Side-chain choices in a minibinder against bacterial dephospho-CoA kinase

This site on bacterial dephospho-CoA kinase mixes exposed hydrophobic side chains with lysines, arginines and acidic groups. A binder has to cover the nonpolar surface while leaving nearby charged and polar groups either a partner or access to water. Here a 91-residue helical minibinder faces that problem. The structures and binding effects described may be plausible, but all are computed rather than measured.

Target sequence: MKLIGITGGVGAGKTQVLSYLASHCSCRILLADDVANEVKLPGQECYGQLVELLGEGVLDAEGRIDKGKMAALIFADRELLAKVNAIIHPAVKVYILQELDKERKAGRIAFFFLEAALLIEEGYGKVADELWYIHADADIRRRRLKESRNYTDEKIDRIFASQLSEEEFRRNCVRVIENNGDLQETYAQLENALKKA

Starting binder: NRIYRLLRRKLGEYFMDPEYAYVTEDEQDGFAELGVGLYDRVRATGSFDLDPSEAAVLDALAFVFEATADDDPDEDEREFLDFLRRFRASQ

Modelled complex:
Amino acid sequence: MKLIGITGGVGAGKTQVLSYLASHCSCRILLADDVANEVKLPGQECYGQLVELLGEGVLDAEGRIDKGKMAALIFADRELLAKVNAIIHPAVKVYILQELDKERKAGRIAFFFLEAALLIEEGYGKVADELWYIHADADIRRRRLKESRNYTDEKIDRIFASQLSEEEFRRNCVRVIENNGDLQETYAQLENALKKA
Amino acid sequence: NRIYRLLRRKLGEYFMDPEYAYVTEDEQDGFAELGVGLYDRVRATGSFDLDPSEAAVLDALAFVFEATADDDPDEDEREFLDFLRRFRASQ
């Protein structure tokens, strides 16, 4: 089994790439965003710590952390955000490594794809067999963000500046998948990457 | 819903900071839904009679709008800023 990290800038089209991979090889796809939701559920590792920190006022009638209330609290309080992150980041990493170990022992799939917002920064490059950079030209990503999010050029500039540089992505990733709008070209690159992995 | 799209845009702008990497899409959606619900209810009732948790949602949205303020806000942003100003005046 090969562990492949999927990364790229905002607006690069990672969801489309992952959708193609899900239907074209023997794989499992794990999104760190979905893991972050899972680890907050009752009975999960960090639930008790989060309820103690946030207060019972964030719970719904079923004892689950209300997603909107939690988000509202951490937006208003940077110190609280830091404490929440100190609980959640380790819990997400533990969960991912456990799921990876389960699939390695089961031997049922050829590829395990991991998509994470902080893939490189959290050091998943040391664990993954390969990192793939999903790339789209900056002007294309800008156009996509304007159309889907209605962001101004100034706000898009700040978003791009907050992300890893092109050089940092290319240095950490062994493969680049171009996703500028021609789906057949993108899919041909994915098929080639699957063969060579 | 144009107010939902506005709130999701503003929250999405704020969430670009890596410190919010594990504030999930579902959590941003839930926040925007709470905001729309309060906006619609106050419009229907004419009242800012909110419990503390509801008031905290509007306070957080006021913080988000201040942090993401456009130099030349569009009509939707101006409308919601006016709503937030009326909320603050009601406190």

Each mutant is made from the best design so far and compared with it. Mutations are always in the binder, and target residues are identified as such.

1. Leucine in place of Glu19 is expected to reduce affinity. The loop glutamate forms a salt bridge with target Arg78 and rests against target Leu81. Leucine keeps only the hydrogen bond from its backbone to target Asn85, so it probably gives up a charge pair without useful packing in return. Glu19 stays.

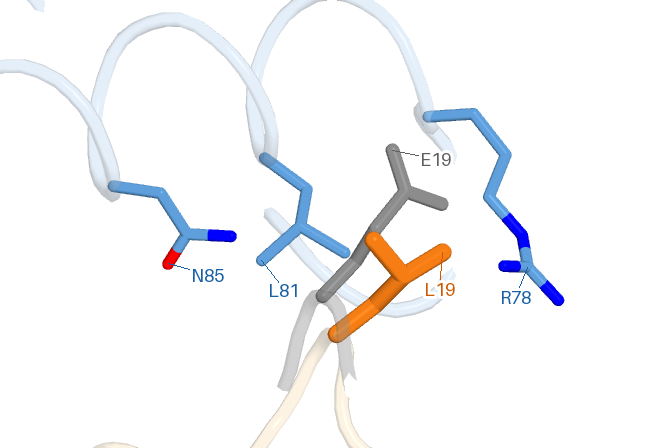
Leucine (orange) in place of Glu19 (gray), with target Arg78, Leu81 and Asn85 in blue. Dashes in these pictures mark polar contacts in a single prediction; the discussion ignores those that don't recur across predictions.

2. Tryptophan in place of Glu27 comes out far behind in the prediction. In helix 2, the glutamate lies against target Lys40 and Lys67, forming a salt bridge with the former. The mutant cannot be placed reliably on the target, so its contacts are unknown, but a bulky, neutral ring plausibly suits these lysines poorly. Glu27 is retained.

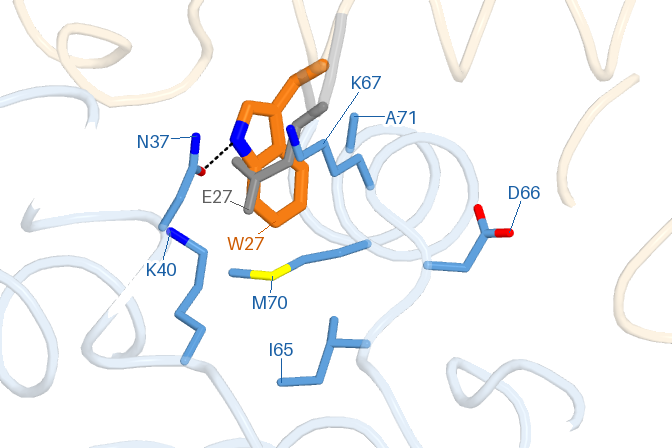
Tryptophan in place of Glu27, with target residues including Lys40, Lys67 and Met70.

3. With methionine in place of Glu13 and leucine in place of Pro18, the mutant is predicted to bind far worse. Glu13, in helix 1, pairs with target Lys155 and hydrogen-bonds through its backbone to target Tyr151, while the loop proline only grazes target Leu118. The mutant's binding arrangement is uncertain. Lost charge pairing, a looser loop or both could be responsible, and neither mutation is kept.

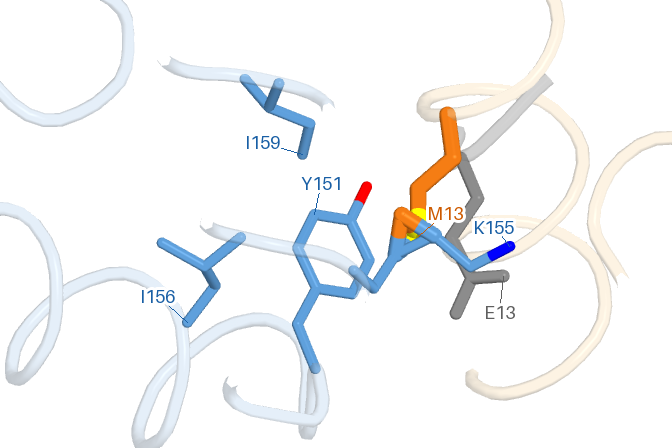
Methionine in place of Glu13, with target Tyr151, Lys155, Ile156 and Ile159.

4. Methionine in place of Tyr20 comes out behind in the prediction. The loop tyrosine spans target Phe75 and Leu81, whereas methionine reaches only the leucine. Binder Tyr22 and Glu27 also lose contacts with target Lys40. A broad, rigid ring may seat this loop better than a flexible chain, and Tyr20 remains.

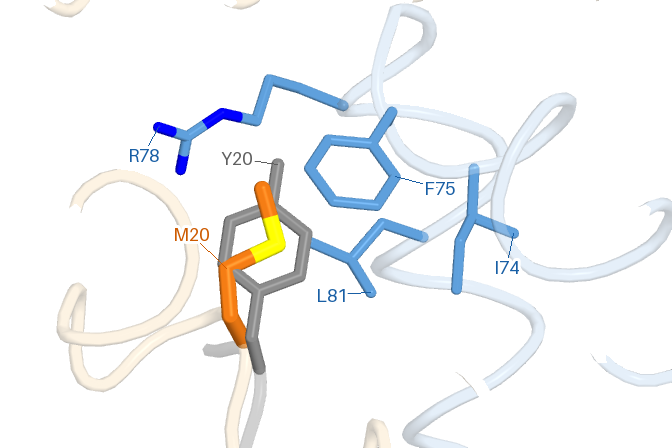
Methionine in place of Tyr20, with target Ile74, Phe75, Arg78 and Leu81.

5. Valine in place of Ala56 is expected to enhance affinity. From helix 3, alanine makes no consistent contact, while valine just reaches target Ala72 and Leu73. The extra carbon may extend the hydrophobic interface, although such light contact is an incomplete explanation. This becomes the best design so far.

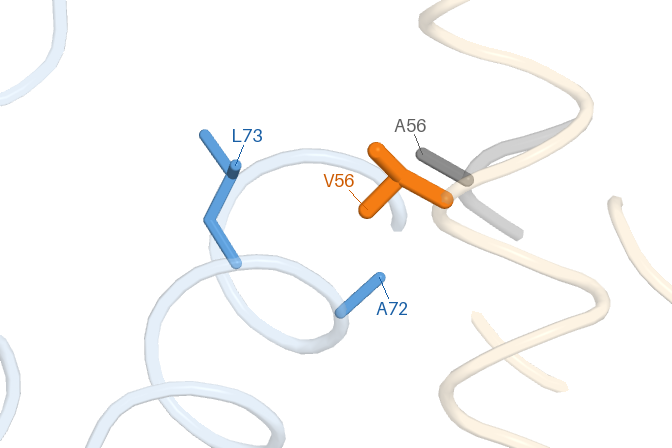
Valine in place of Ala56, with target Ala72 and Leu73.

6. Lysine in place of Phe15 comes out far ahead in the prediction. This helix 1 position gives up packing on target Phe75 for a glancing contact with target Asp33, which alone explains little. Nearby, however, binder Asp17 gains a salt bridge with target Arg78, while binder Tyr20 settles against that arginine and hydrogen-bonds to the backbone of target Ile74. Removing the ring may let the loop sit better. Lys15 is carried forward.

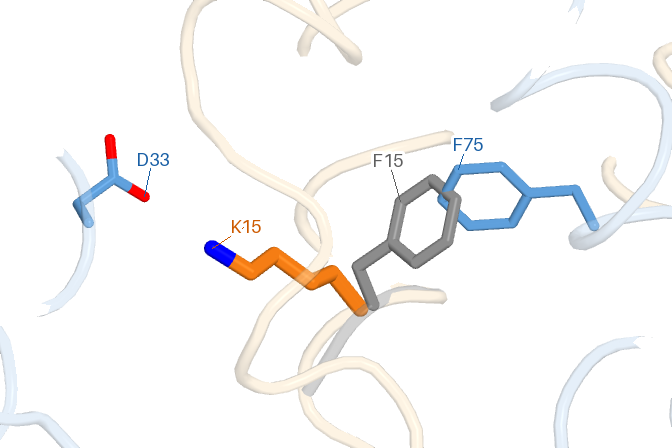
Lysine in place of Phe15, with target Asp33 and Phe75.

7. Isoleucine in place of Tyr22 leaves predicted affinity about the same. The loop tyrosine touches target Ala36, Ile88, His89 and Val92, and its backbone bonds to target Lys40. Isoleucine retains only the histidine contact. The contacts do not explain why this loss is tolerated, and Tyr22 stays.

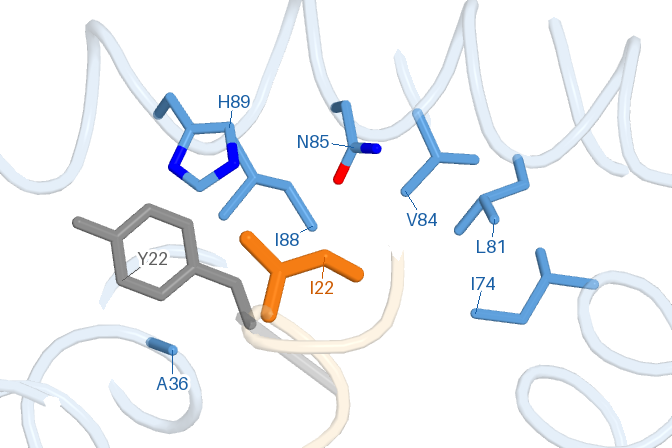
Isoleucine in place of Tyr22, with target residues including Ala36, Ile88 and His89.

8. Tyrosine in place of Lys15 is expected to reduce affinity sharply. An aromatic ring again meets target Phe75, and the contacts that binder Asp17 and Tyr20 gain in mutant 6 disappear. This reversal supports the idea that a ring here makes its own contact at the loop's expense. Lys15 is kept.

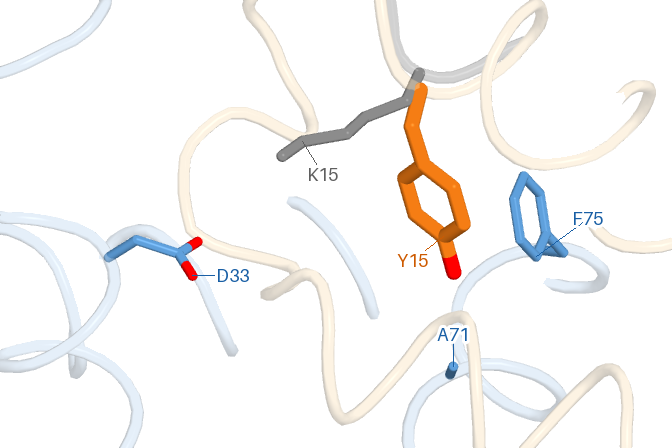
Tyrosine in place of Lys15, with target Asp33, Ala71 and Phe75.

9. The mutant with tyrosine in place of Phe31 and arginine in place of Ala69 is predicted to bind worse. Position 31, in helix 2, still covers target Ala71, Ala72 and Phe75, and loop position 69 still skims target Lys155. A hydroxyl on a nonpolar patch or a positive charge near lysine could be costly, but the unchanged contacts cannot tell us which. Both mutations are dropped.

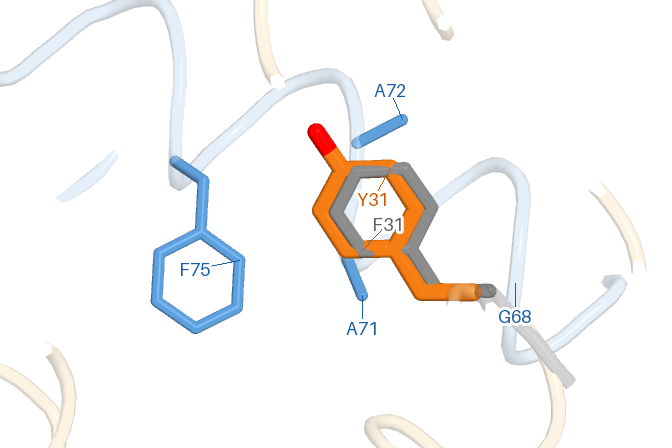
Tyrosine in place of Phe31, with target Gly68, Ala71, Ala72 and Phe75.

10. Leucine in place of Val64 comes out about level in the prediction. Valine in helix 3 touches target Phe75, whereas leucine, although larger, makes no steady contact. This particular contact seems dispensable, perhaps because other binder residues surround the same ring. Val64 remains.

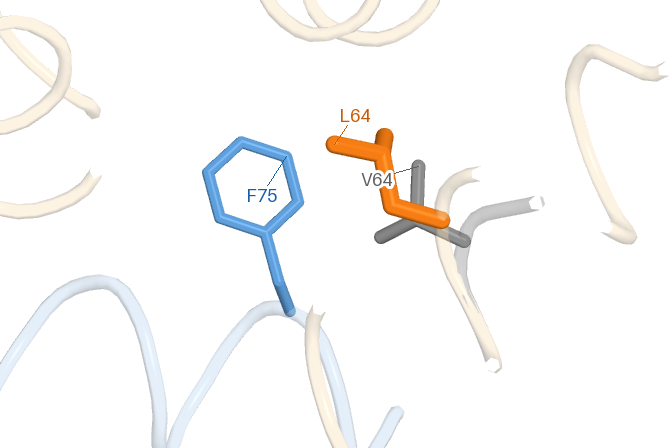
Leucine in place of Val64, with target Phe75.

11. Lysine in place of Arg9 is expected to leave affinity essentially unchanged. Both long, positive side chains lean on target Tyr151 from helix 1, and lysine adds a hydrogen bond to the backbone of target Asn150. That bond may merely replace one to water. Arg9 stays.

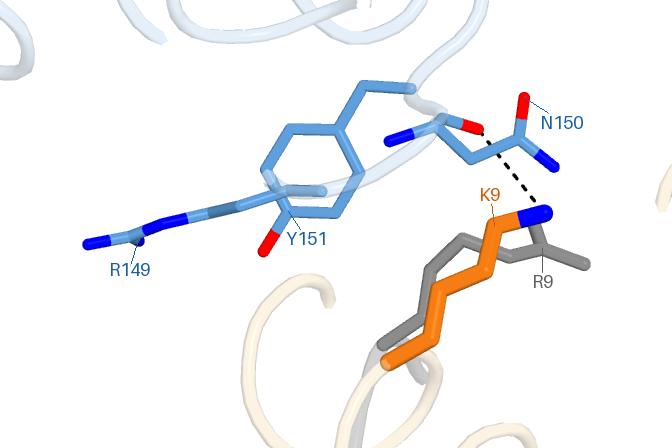
Lysine in place of Arg9, with target Arg149, Asn150 and Tyr151.

12. With leucine in place of Glu27, the design is predicted to bind worse. Leucine lies against target Lys67, Met70 and Ala71 but cannot form the salt bridge with target Lys40, and binder Tyr20, Tyr22 and Thr24 also lose contacts. Together with the tryptophan result, this suggests that negative charge matters more here than added hydrophobic surface. Glu27 is kept.

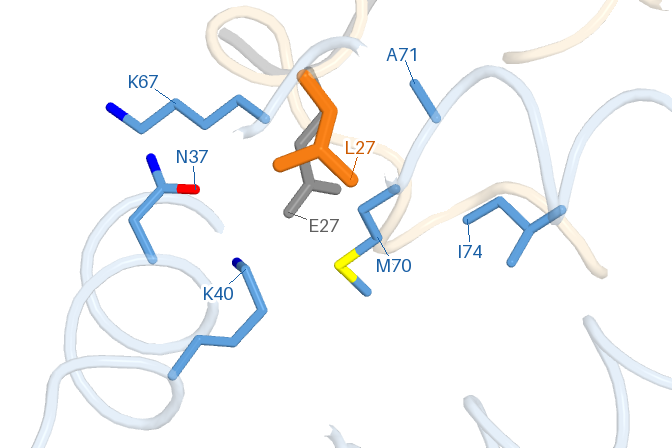
Leucine in place of Glu27, with target residues including Lys40, Lys67, Met70 and Ala71.

13. Alanine in place of Tyr14, together with leucine in place of Phe31, comes out ahead in the prediction. Both smaller residues preserve their contacts, Ala14 in helix 1 with target Phe75, and Leu31 with target Ala71, Ala72 and Phe75. Binder Lys15 now forms a salt bridge with target Asp33, while binder Met16 and Ala60 reach target Val10 and Phe75, respectively, although binder Tyr20 and Tyr22 lose hydrogen bonds. Less bulk may allow a closer fit, but neither mutation can be credited alone. Both are carried forward.

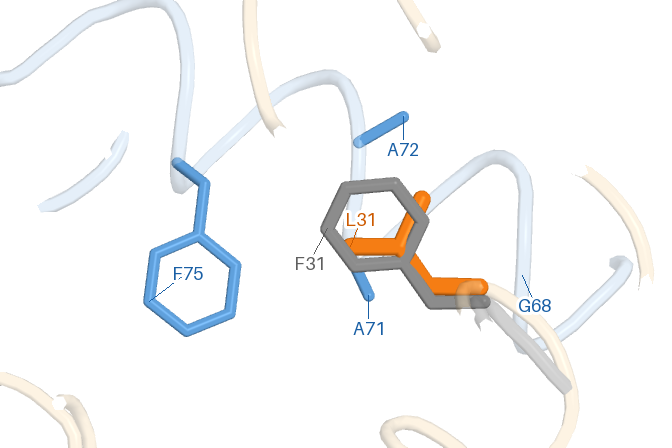
Leucine in place of Phe31, with target Gly68, Ala71, Ala72 and Phe75.

14. Combining lysine in place of Glu13 with valine in place of Phe63 is expected to reduce affinity. The charge reversal removes the salt bridge with target Lys155 and puts a positive group near target Arg158. In helix 3, valine only brushes target Phe75 and Ala76, where phenylalanine packs against the target ring. Repulsion and lost packing are both plausible causes, and neither mutation is kept.

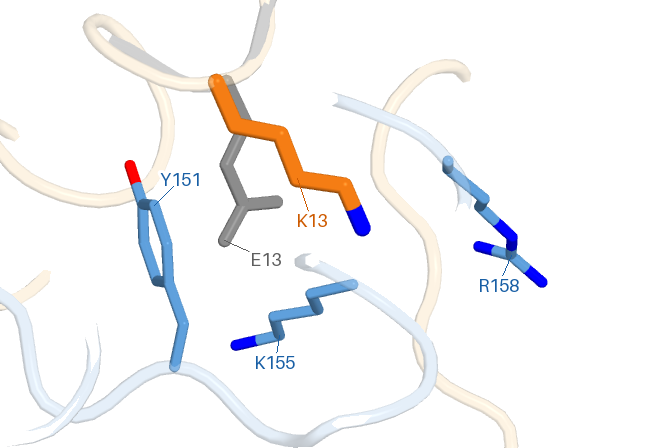
Lysine in place of Glu13, with target Tyr151, Lys155 and Arg158.

15. Tyrosine in place of Leu34 makes little difference to predicted binding. It preserves this helix 2 position's contacts with target Gly68 and Lys69 and adds a hydrogen bond to target Asp66. The cost of removing water from the polar groups may offset that gain. Leu34 remains.

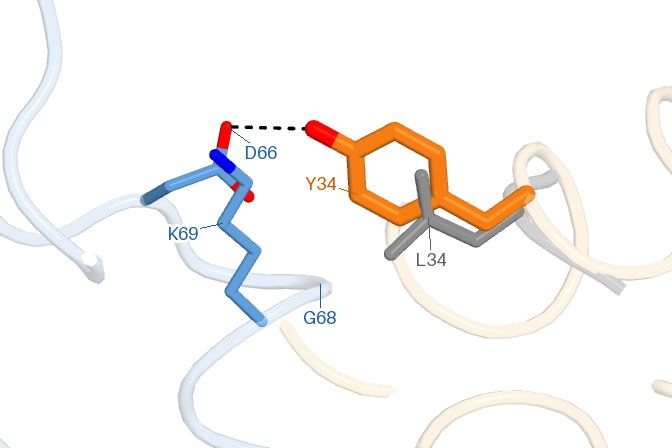
Tyrosine in place of Leu34, with target Asp66, Gly68 and Lys69.

16. Alanine in place of Glu19 and asparagine in place of Phe63 together come out roughly even in the prediction. Alanine loses contact with target Arg78 but keeps its backbone bond to target Asn85. Asparagine trades packing for hydrogen bonds to the backbone of target Phe75 and Ala76. Unlike in mutant 1, Glu19 has no salt bridge to lose, which may explain the tolerance, though the mutations could also cancel out. Neither is adopted.

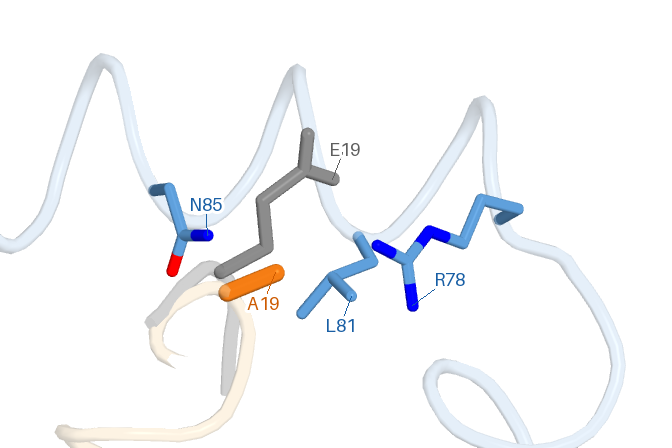
Alanine in place of Glu19, with target Arg78, Leu81 and Asn85.

17. With aspartate in place of Ala69, the mutant is predicted to bind about as well. The loop alanine lightly touches target Lys155 and Arg158, and aspartate merely grazes the lysine. No salt bridge forms, suggesting that complementary charge also needs suitable geometry. Ala69 stays.

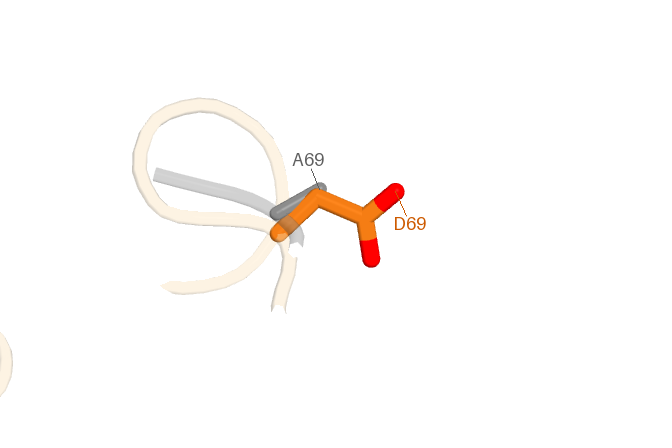
Aspartate in place of Ala69, with no target residue near enough to be drawn.

18. Methionine in place of Thr24 comes out behind in the prediction. The loop threonine fits against target Asp33, Ala36 and Asn37 and hydrogen-bonds to the asparagine. Methionine loses that bond and the alanine contact, and binder Lys15 loses its salt bridge with target Asp33. A short side chain with a hydroxyl appears to suit this polar spot better, and Thr24 is retained.

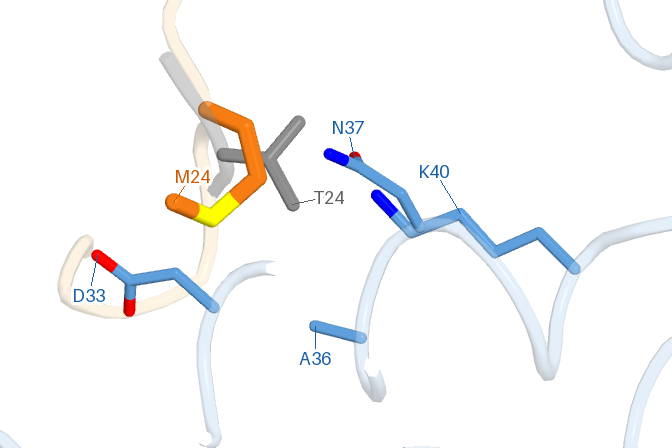
Methionine in place of Thr24, with target Asp33, Ala36, Asn37 and Lys40.

The best design overall is mutant 13, which is predicted to bind far better than the start and has a confidently modelled interface. It carries alanine in place of Tyr14, lysine in place of Phe15, leucine in place of Phe31 and valine in place of Ala56.

Final binder: NRIYRLLRRKLGEAKMDPEYAYVTEDEQDGLAELGVGLYDRVRATGSFDLDPSEAVVLDALAFVFEATADDDPDEDEREFLDFLRRFRASQ

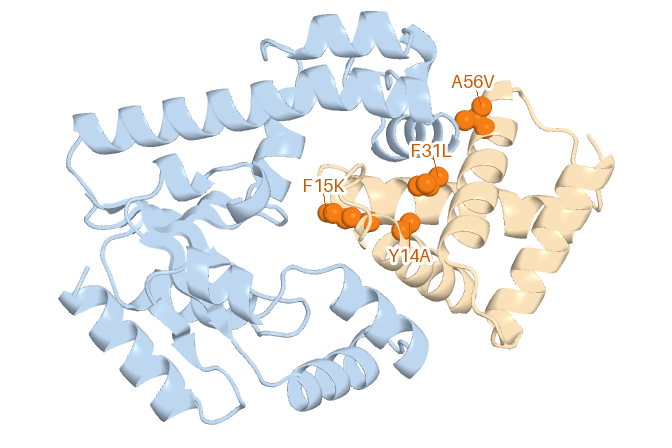
The whole final complex, with the target pale blue, the binder pale orange and side chains that differ from the start as orange spheres.

The predictions favor covering the target's hydrophobic stretch from Ala71 to Phe75 with modestly sized nonpolar side chains: valine at binder position 56, and alanine at 14 combined with leucine at 31. In the binder's loop, they favor an aromatic ring at 20, against target Phe75 and Leu81, and a small hydrogen-bonding residue at 24, beside target Asn37. Around these, they favor lysine at binder position 15 near target Asp33, an acid at 27 facing target Lys40, and probably an acid at 13 facing target Lys155, although that position is never changed alone.

The choices to avoid, on these predictions, are an aromatic ring at binder position 15, a hydrophobic residue at 27, methionine at 20 or 24, and leaving target Arg78 without an acidic partner. Binder positions 9, 22, 34, 64 and 69 tolerate the single mutations tried. An added contact need not improve predicted binding, so judge each side chain by what happens to its neighbors' contacts as well as its own.